Designing a small binder for a DegV family protein

A lone tryptophan stands out in this binding site, among hydrophobic side chains and loops carrying charged residues. The target is a DegV family protein from a marine sediment metagenome, possibly just one domain of it, and the binder is a 94-residue helical miniprotein. All structures and binding effects here come from computation, not measurement.

Target sequence: MAFGSATKAKDMAGEKLPHISINVFPSRGPALAQGFIAQAAARAAASGQDLSQVAQAAHDMMNRVNALAMLDTLYYLAKGGRIPKAAAWAGSLFNIKPILDATDDVRLLDRCRTKKRALQRLLEIMRQRTDGRPVCVNLMHANVPEEAEKLKADILSQFNCPEFYVTDFTPVMGAHTGPGSLGIAFYTEAPAQ

Starting binder: GLDEVRREVEDLIIVLAGYWLRLGDEEMMYLVHEGARLAIMVLIKVMNSGESDEEKIRKLEELKSIIEQAIQATKEGDAERFEELMRRLEEMLN

Folding the sequences together gives this model.
Amino acid sequence: MAFGSATKAKDMAGEKLPHISINVFPSRGPALAQGFIAQAAARAAASGQDLSQVAQAAHDMMNRVNALAMLDTLYYLAKGGRIPKAAAWAGSLFNIKPILDATDDVRLLDRCRTKKRALQRLLEIMRQRTDGRPVCVNLMHANVPEEAEKLKADILSQFNCPEFYVTDFTPVMGAHTGPGSLGIAFYTEAPAQ
Amino acid sequence: GLDEVRREVEDLIIVLAGYWLRLGDEEMMYLVHEGARLAIMVLIKVMNSGESDEEKIRKLEELKSIIEQAIQATKEGDAERFEELMRRLEEMLN
Repeated sequence: MAFGSATKAKDMAGEKLPHISINVFPSRGPALAQGFIAQAAARAAASGQDLSQVAQAAHDMMNRVNALAMLDTLYYLAKGGRIPKAAAWAGSLFNIKPILDATDDVRLLDRCRTKKRALQRLLEIMRQRTDGRPVCVNLMHANVPEEAEKLKADILSQFNCPEFYVTDFTPVMGAHTGPGSLGIAFYTEAPAQ
Repeated sequence: GLDEVRREVEDLIIVLAGYWLRLGDEEMMYLVHEGARLAIMVLIKVMNSGESDEEKIRKLEELKSIIEQAIQATKEGDAERFEELMRRLEEMLN
């Protein structure tokens, strides 16, 4: 019976990777990082590890992953039809590109005035946190695939990326952010020392 | 001063709205989106009023407190508490 449990977990990991993550562990890590967390669990299951070891692999990845985002504008949140026409002068709130860290709690890291500066800021933070080490990246976007490809090229030119994924935000996430927002989940190996 | 409190409220709205980055729960994501919208509407109403700076500051401090509690309710997954805070925001709009 012991090998039956391992076979079931392996089958689930091979066929329904996100399903295994949802069914076995609470999704405690950032939503942006769920792909890497599920991947870690699936790889552990595929190697024959038991359910306890699979859970540990997911937990370890939750503690390794970084999650950053750039919101393209907060105007989309306000555009739902109830905002007075005079709201347009509230420009400072609607003209910034916030840089958010969602790794643990949500923190506002910077208020950039342009998208170009915001993207530069994201890469600066990635560089500081990776410190030249190889980095696995999942770049997520809200319906801006051309911008995502440009950012991917820029990241690949500056970082050693053994794995690089470009994905869409989930439909629920995309509905809340509006077009133009970008999210980056990434992790690196622990320092050798 | 009024500018300082306004900036603090703005930053908290950004943080609240940003919790979609951590949430996997569709109900709570919807609440956070609508709560952030209501908070923006209250901020704009207060700033556009003809009231004194002192009265605006008082209202913005109340708004700030509501947003701080909404962030905490979000972290705890407490949808009922969040909805109560949204009703307080709606009262500020009336």

Substitutions are always in the binder. Each variant is compared with the parent, the best design so far, and is carried forward only if it improves on it.

What does H33L+R37M+I44M do in the second helix?

Prediction: Binding weakens. Binder residue 33 loses its hydrogen bond to target H176 and its contact with L77. M37 trades target L77 for R82 and I83, while M44 trades F94 for I83 and W89. No single substitution can be blamed.

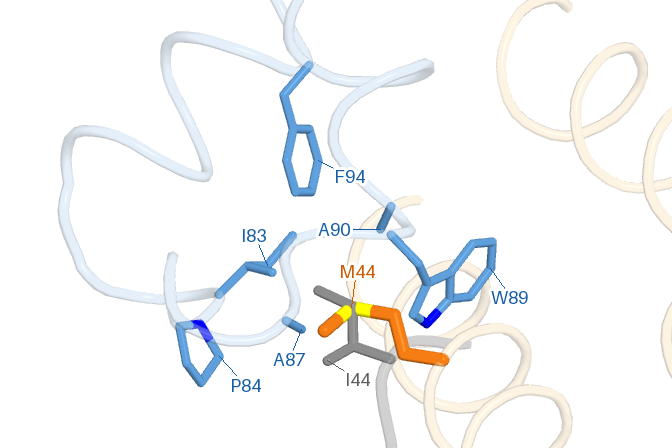
I44M near target I83, W89 and F94, with the old side chain gray, the new one orange and target residues blue. These views use one predicted model apiece and draw its polar contacts as dashes; the text counts only contacts that most of the models share.

How does Y30E, in the same helix, fare?

Prediction: This is a better predicted binder, and it becomes the parent. Tyrosine and glutamate both merely graze target H176, so local contacts do not explain the gain. Elsewhere, binder E10 gains a hydrogen bond to target S92.

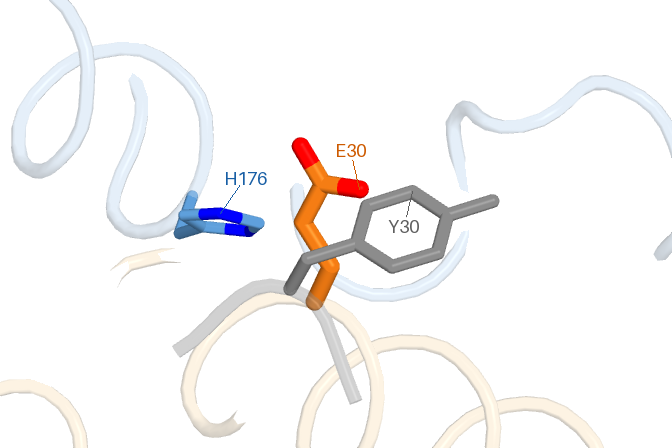
Y30E beside target H176.

What about V15I in the first helix?

Prediction: Predicted affinity is essentially unchanged. The larger side chain keeps target V106 and also reaches L108, but a few hydrophobic contacts lapse elsewhere.

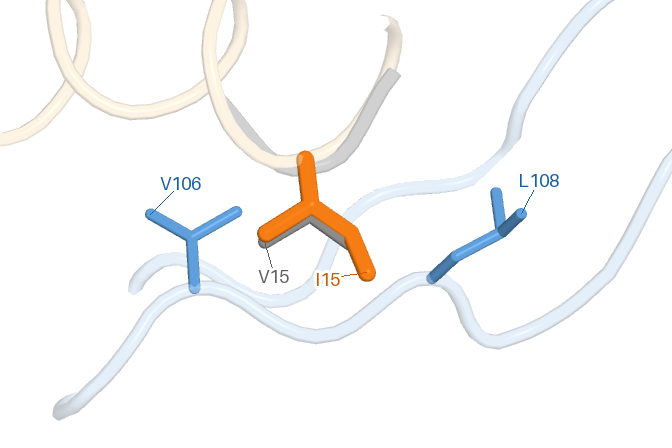
V15I with target V106 and L108.

What happens with R22I, at the end of the first helix?

Prediction: A large predicted loss follows. Binder R22 hydrogen-bonds to the backbone of target R28, A102, T103 and D104. Isoleucine still rests against target P30, A102 and V106, but its side chain cannot donate hydrogen bonds, which probably accounts for the drop.

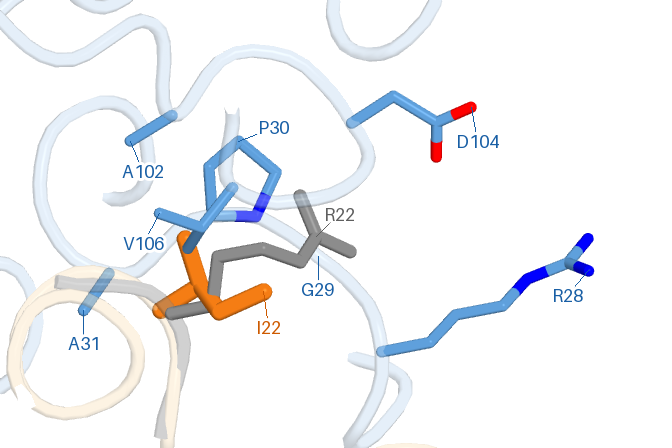
R22I among target R28, P30, A102, D104 and V106.

How does A17E+R22Y+E30Y compare?

Prediction: Predicted affinity is far lower, and the variant cannot be placed reliably on the target, so its contacts are unknown. It removes the arginine, reverses Y30E and puts a charge where binder A17 brushed the hydrophobic target L77. Any of these could contribute.

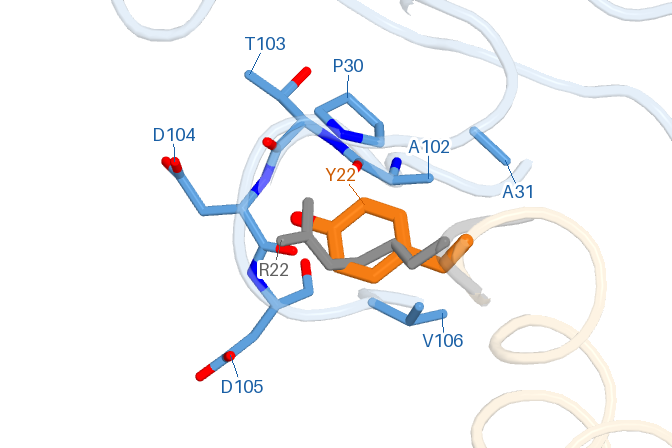
R22Y, laid onto the parent's pose, near target P30, A102, D104 and V106.

What is the effect of R37A?

Prediction: It is predicted to weaken binding. Alanine relieves a like-charge approach to target R82, but only skims L77 and I83, and binder W20 loses contact with target L77 and H176. Side-chain length may matter more here than charge.

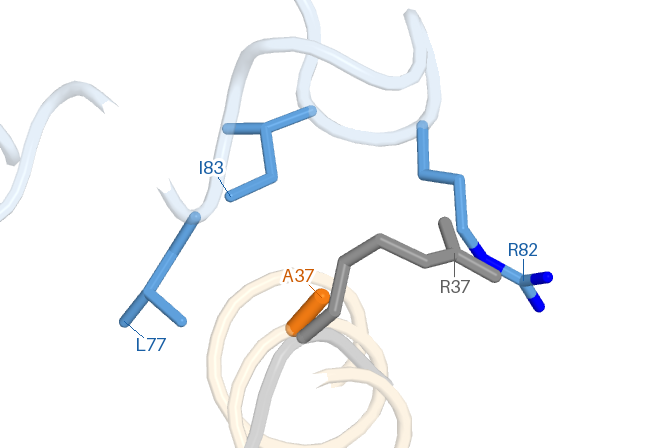
R37A near target L77, R82 and I83.

Does A79T, in the fourth helix, make a difference?

Prediction: Modelled binding stays about level. Neither alanine nor threonine makes steady contact with the target.

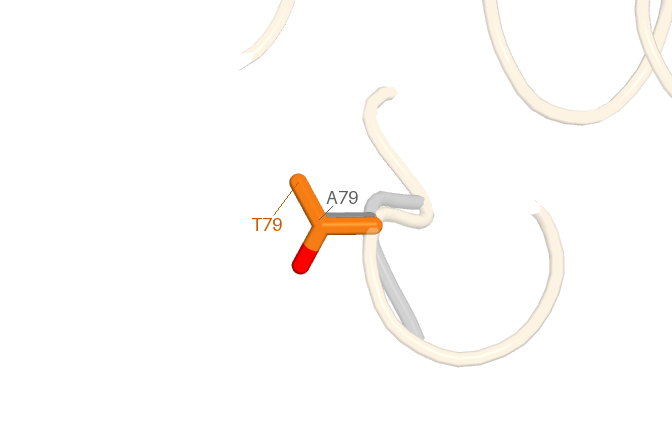
A79T, with no target residue close enough to draw.

What comes of R7S+R22F+H33E?

Prediction: The variant is a poorer predicted binder. S7 replaces a like-charge encounter with target R111 by a backbone hydrogen bond. E33 keeps a hydrogen bond to target H176 but lets go of L77. F22 only brushes the loops that arginine bonded to, a likely cause given R22I, though not isolated here.

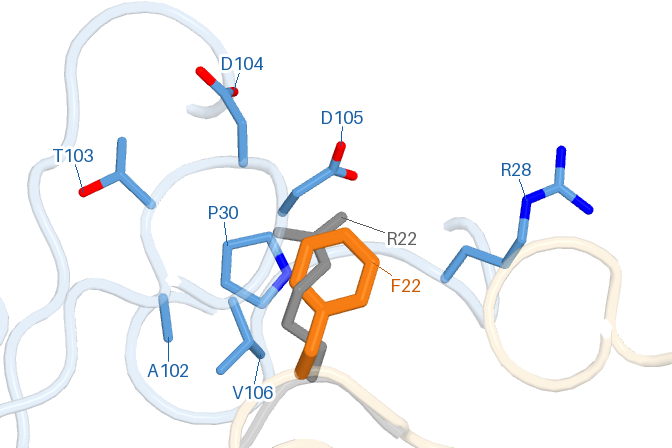
R22F near target R28, P30, A102 and D104.

What does M47Y do late in the second helix?

Prediction: There is no clear predicted gain or loss. Methionine and tyrosine both lie against the target's tryptophan, W89, and the aromatic ring brings no new partner.

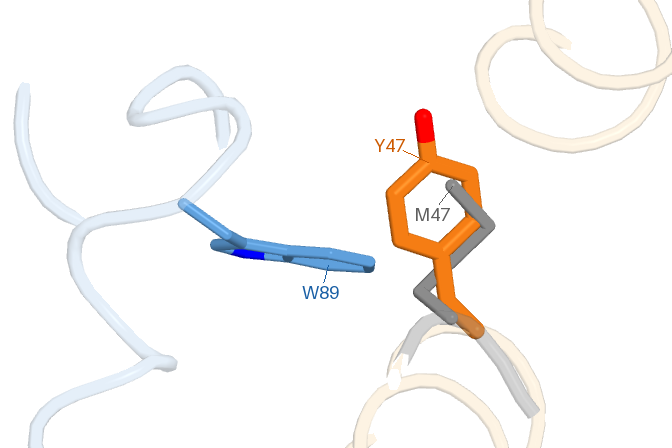
M47Y beside target W89.

How does V15I+W20M+T74V perform?

Prediction: Predicted affinity is higher, and this variant becomes the parent. I15 again reaches target L108. The slimmer, more flexible M20 keeps target H176 but gives up L77 and T177, while binder R37 and I40 settle against target A78. Position 74 has no steady target contact in either form. Since V15I alone was neutral, W20M is a plausible contributor, but no variant isolates it.

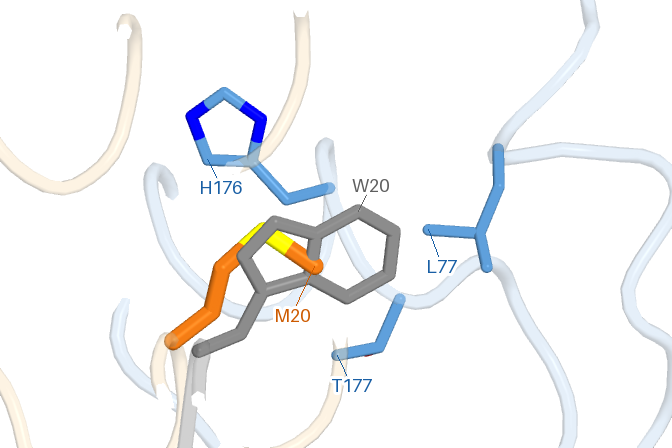
W20M with target L77, H176 and T177.

What about R6E+L23I+R37E?

Prediction: Computed binding hardly moves. Binder residue 6 still touches target W89, and residue 23 still grazes A31. E37 leaves target L77, keeps A78 and meets R82 and I83. Its charge suits R82, yet the combination brings no net benefit.

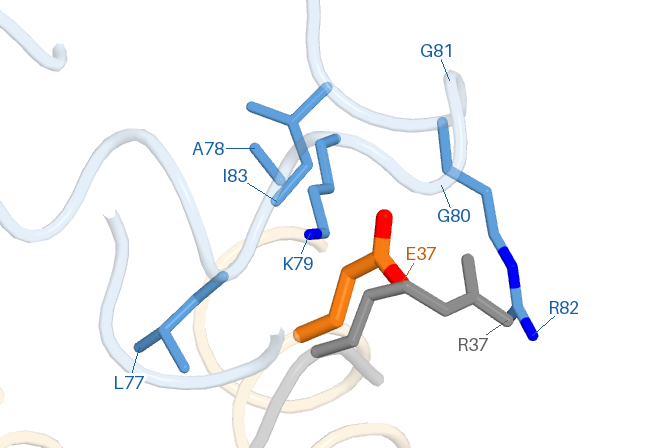
R37E near target L77, A78, R82 and I83.

What follows from D11N+G24D+E30Y?

Prediction: The result is a predicted loss. N11 stays against target L108, but the salt bridge to R111 becomes a neutral hydrogen bond. Neither D24 nor Y30 contacts the target steadily. The lost charge pair and the reversal of Y30E are both candidate causes.

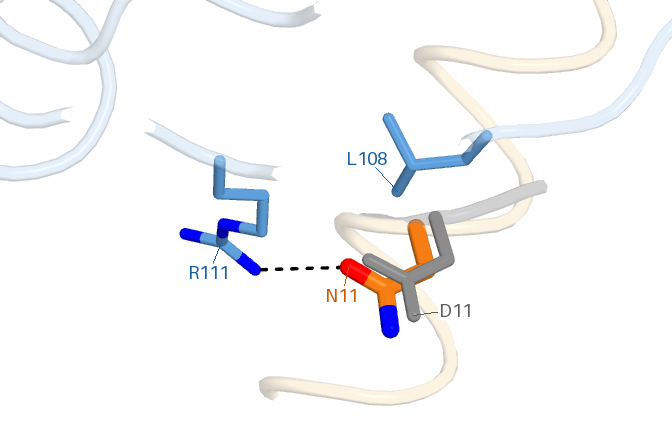
D11N with target L108 and R111.

How does H33I fare?

Prediction: Predicted affinity holds about steady. Isoleucine gives up hydrogen bonds to target H176 and the backbone of Y76 and L77, but remains nestled against L77 and H176. Those bonds therefore seem dispensable. Both L33 and E33 lost touch with L77, which may matter more, though each came with other substitutions.

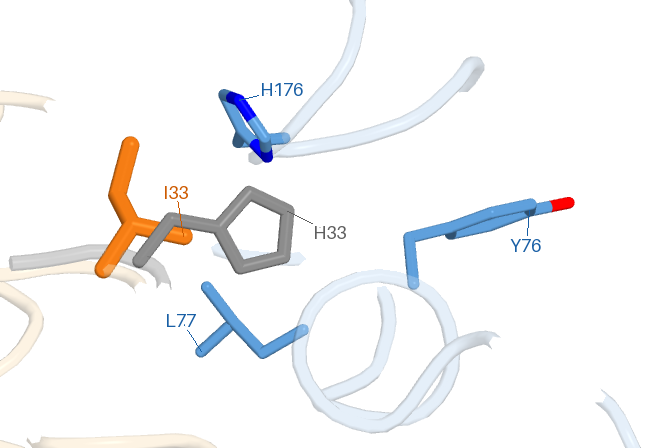
H33I among target Y76, L77 and H176.

What does I44G do?

Prediction: Modelled binding is much the same. Binder I44 touches target I83, P84, W89 and A90, whereas glycine scarcely reaches W89. Binder L21 gains packing and a backbone hydrogen bond with target L32, which might compensate.

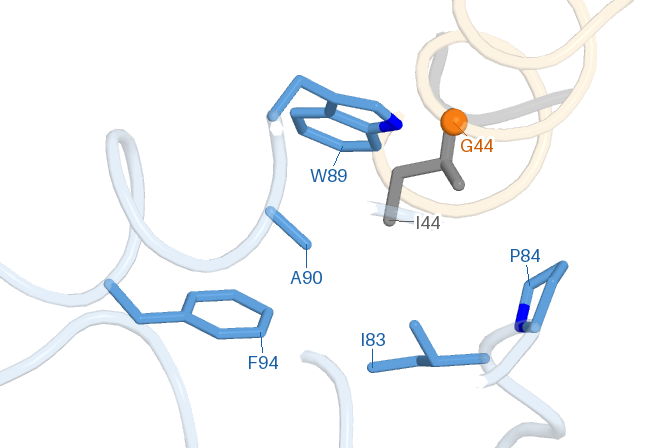
I44G near target I83, P84, W89 and A90.

And L23D, in the loop after the first helix?

Prediction: It neither strengthens nor weakens predicted binding appreciably. Leucine skims target A31, and aspartate also brushes S27, R28 and G29. Neighboring binder R22 loses its hydrogen bonds to target A102 and T103 but keeps those to R28 and D104, so part of that network may suffice.

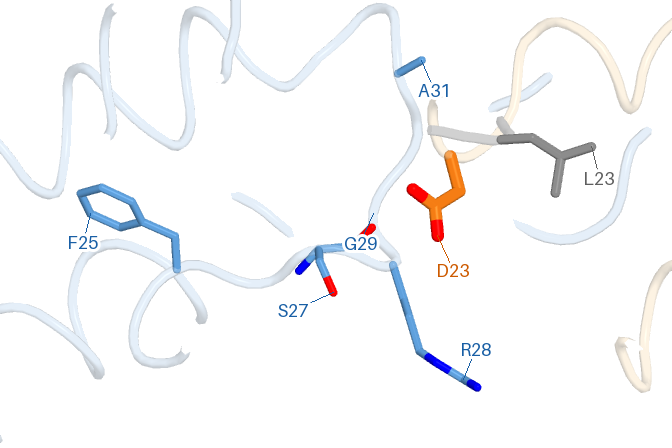
L23D near target S27, R28, G29 and A31.

The best design overall carries V15I+W20M+Y30E+T74V. It is a far better predicted binder than the starting design, with a confidently modelled interface.

Final binder: GLDEVRREVEDLIIILAGYMLRLGDEEMMELVHEGARLAIMVLIKVMNSGESDEEKIRKLEELKSIIEQAIQAVKEGDAERFEELMRRLEEMLN

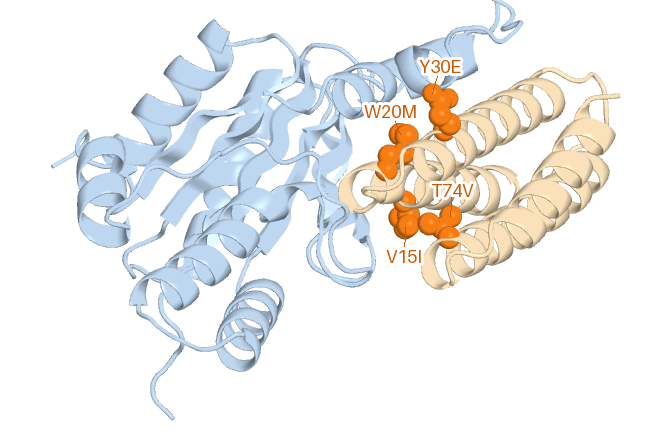
The final complex, with the target pale blue, the binder pale orange and side chains that differ from the start as orange spheres.

What does this target want from a binder?

The predictions most clearly favor arginine at binder position 22, donating hydrogen bonds to the backbone of the target loops around R28 and D104. Every variant with a hydrophobic or aromatic residue there loses predicted affinity. They also favor glutamate over tyrosine at 30, and a long side chain over alanine at 37, where positive charge appears optional. M20 and V74 are supported only in combination.

The final model also places hydrophobic binder I14 and I15 against the target patch around L108, and L21 makes a backbone hydrogen bond to target A31. Acidic binder E10 and D11 pair with target R111, and binder K75 with target D105. Of these, only 15 is tested alone, and valine serves equally well.

Histidine or isoleucine suits binder position 33, against target L77 and H176. Extra bulk at 47 or lost bulk at 44, both near target W89, makes little predicted difference. The predictions argue mainly against replacing R22, trimming R37 to alanine or restoring Y30.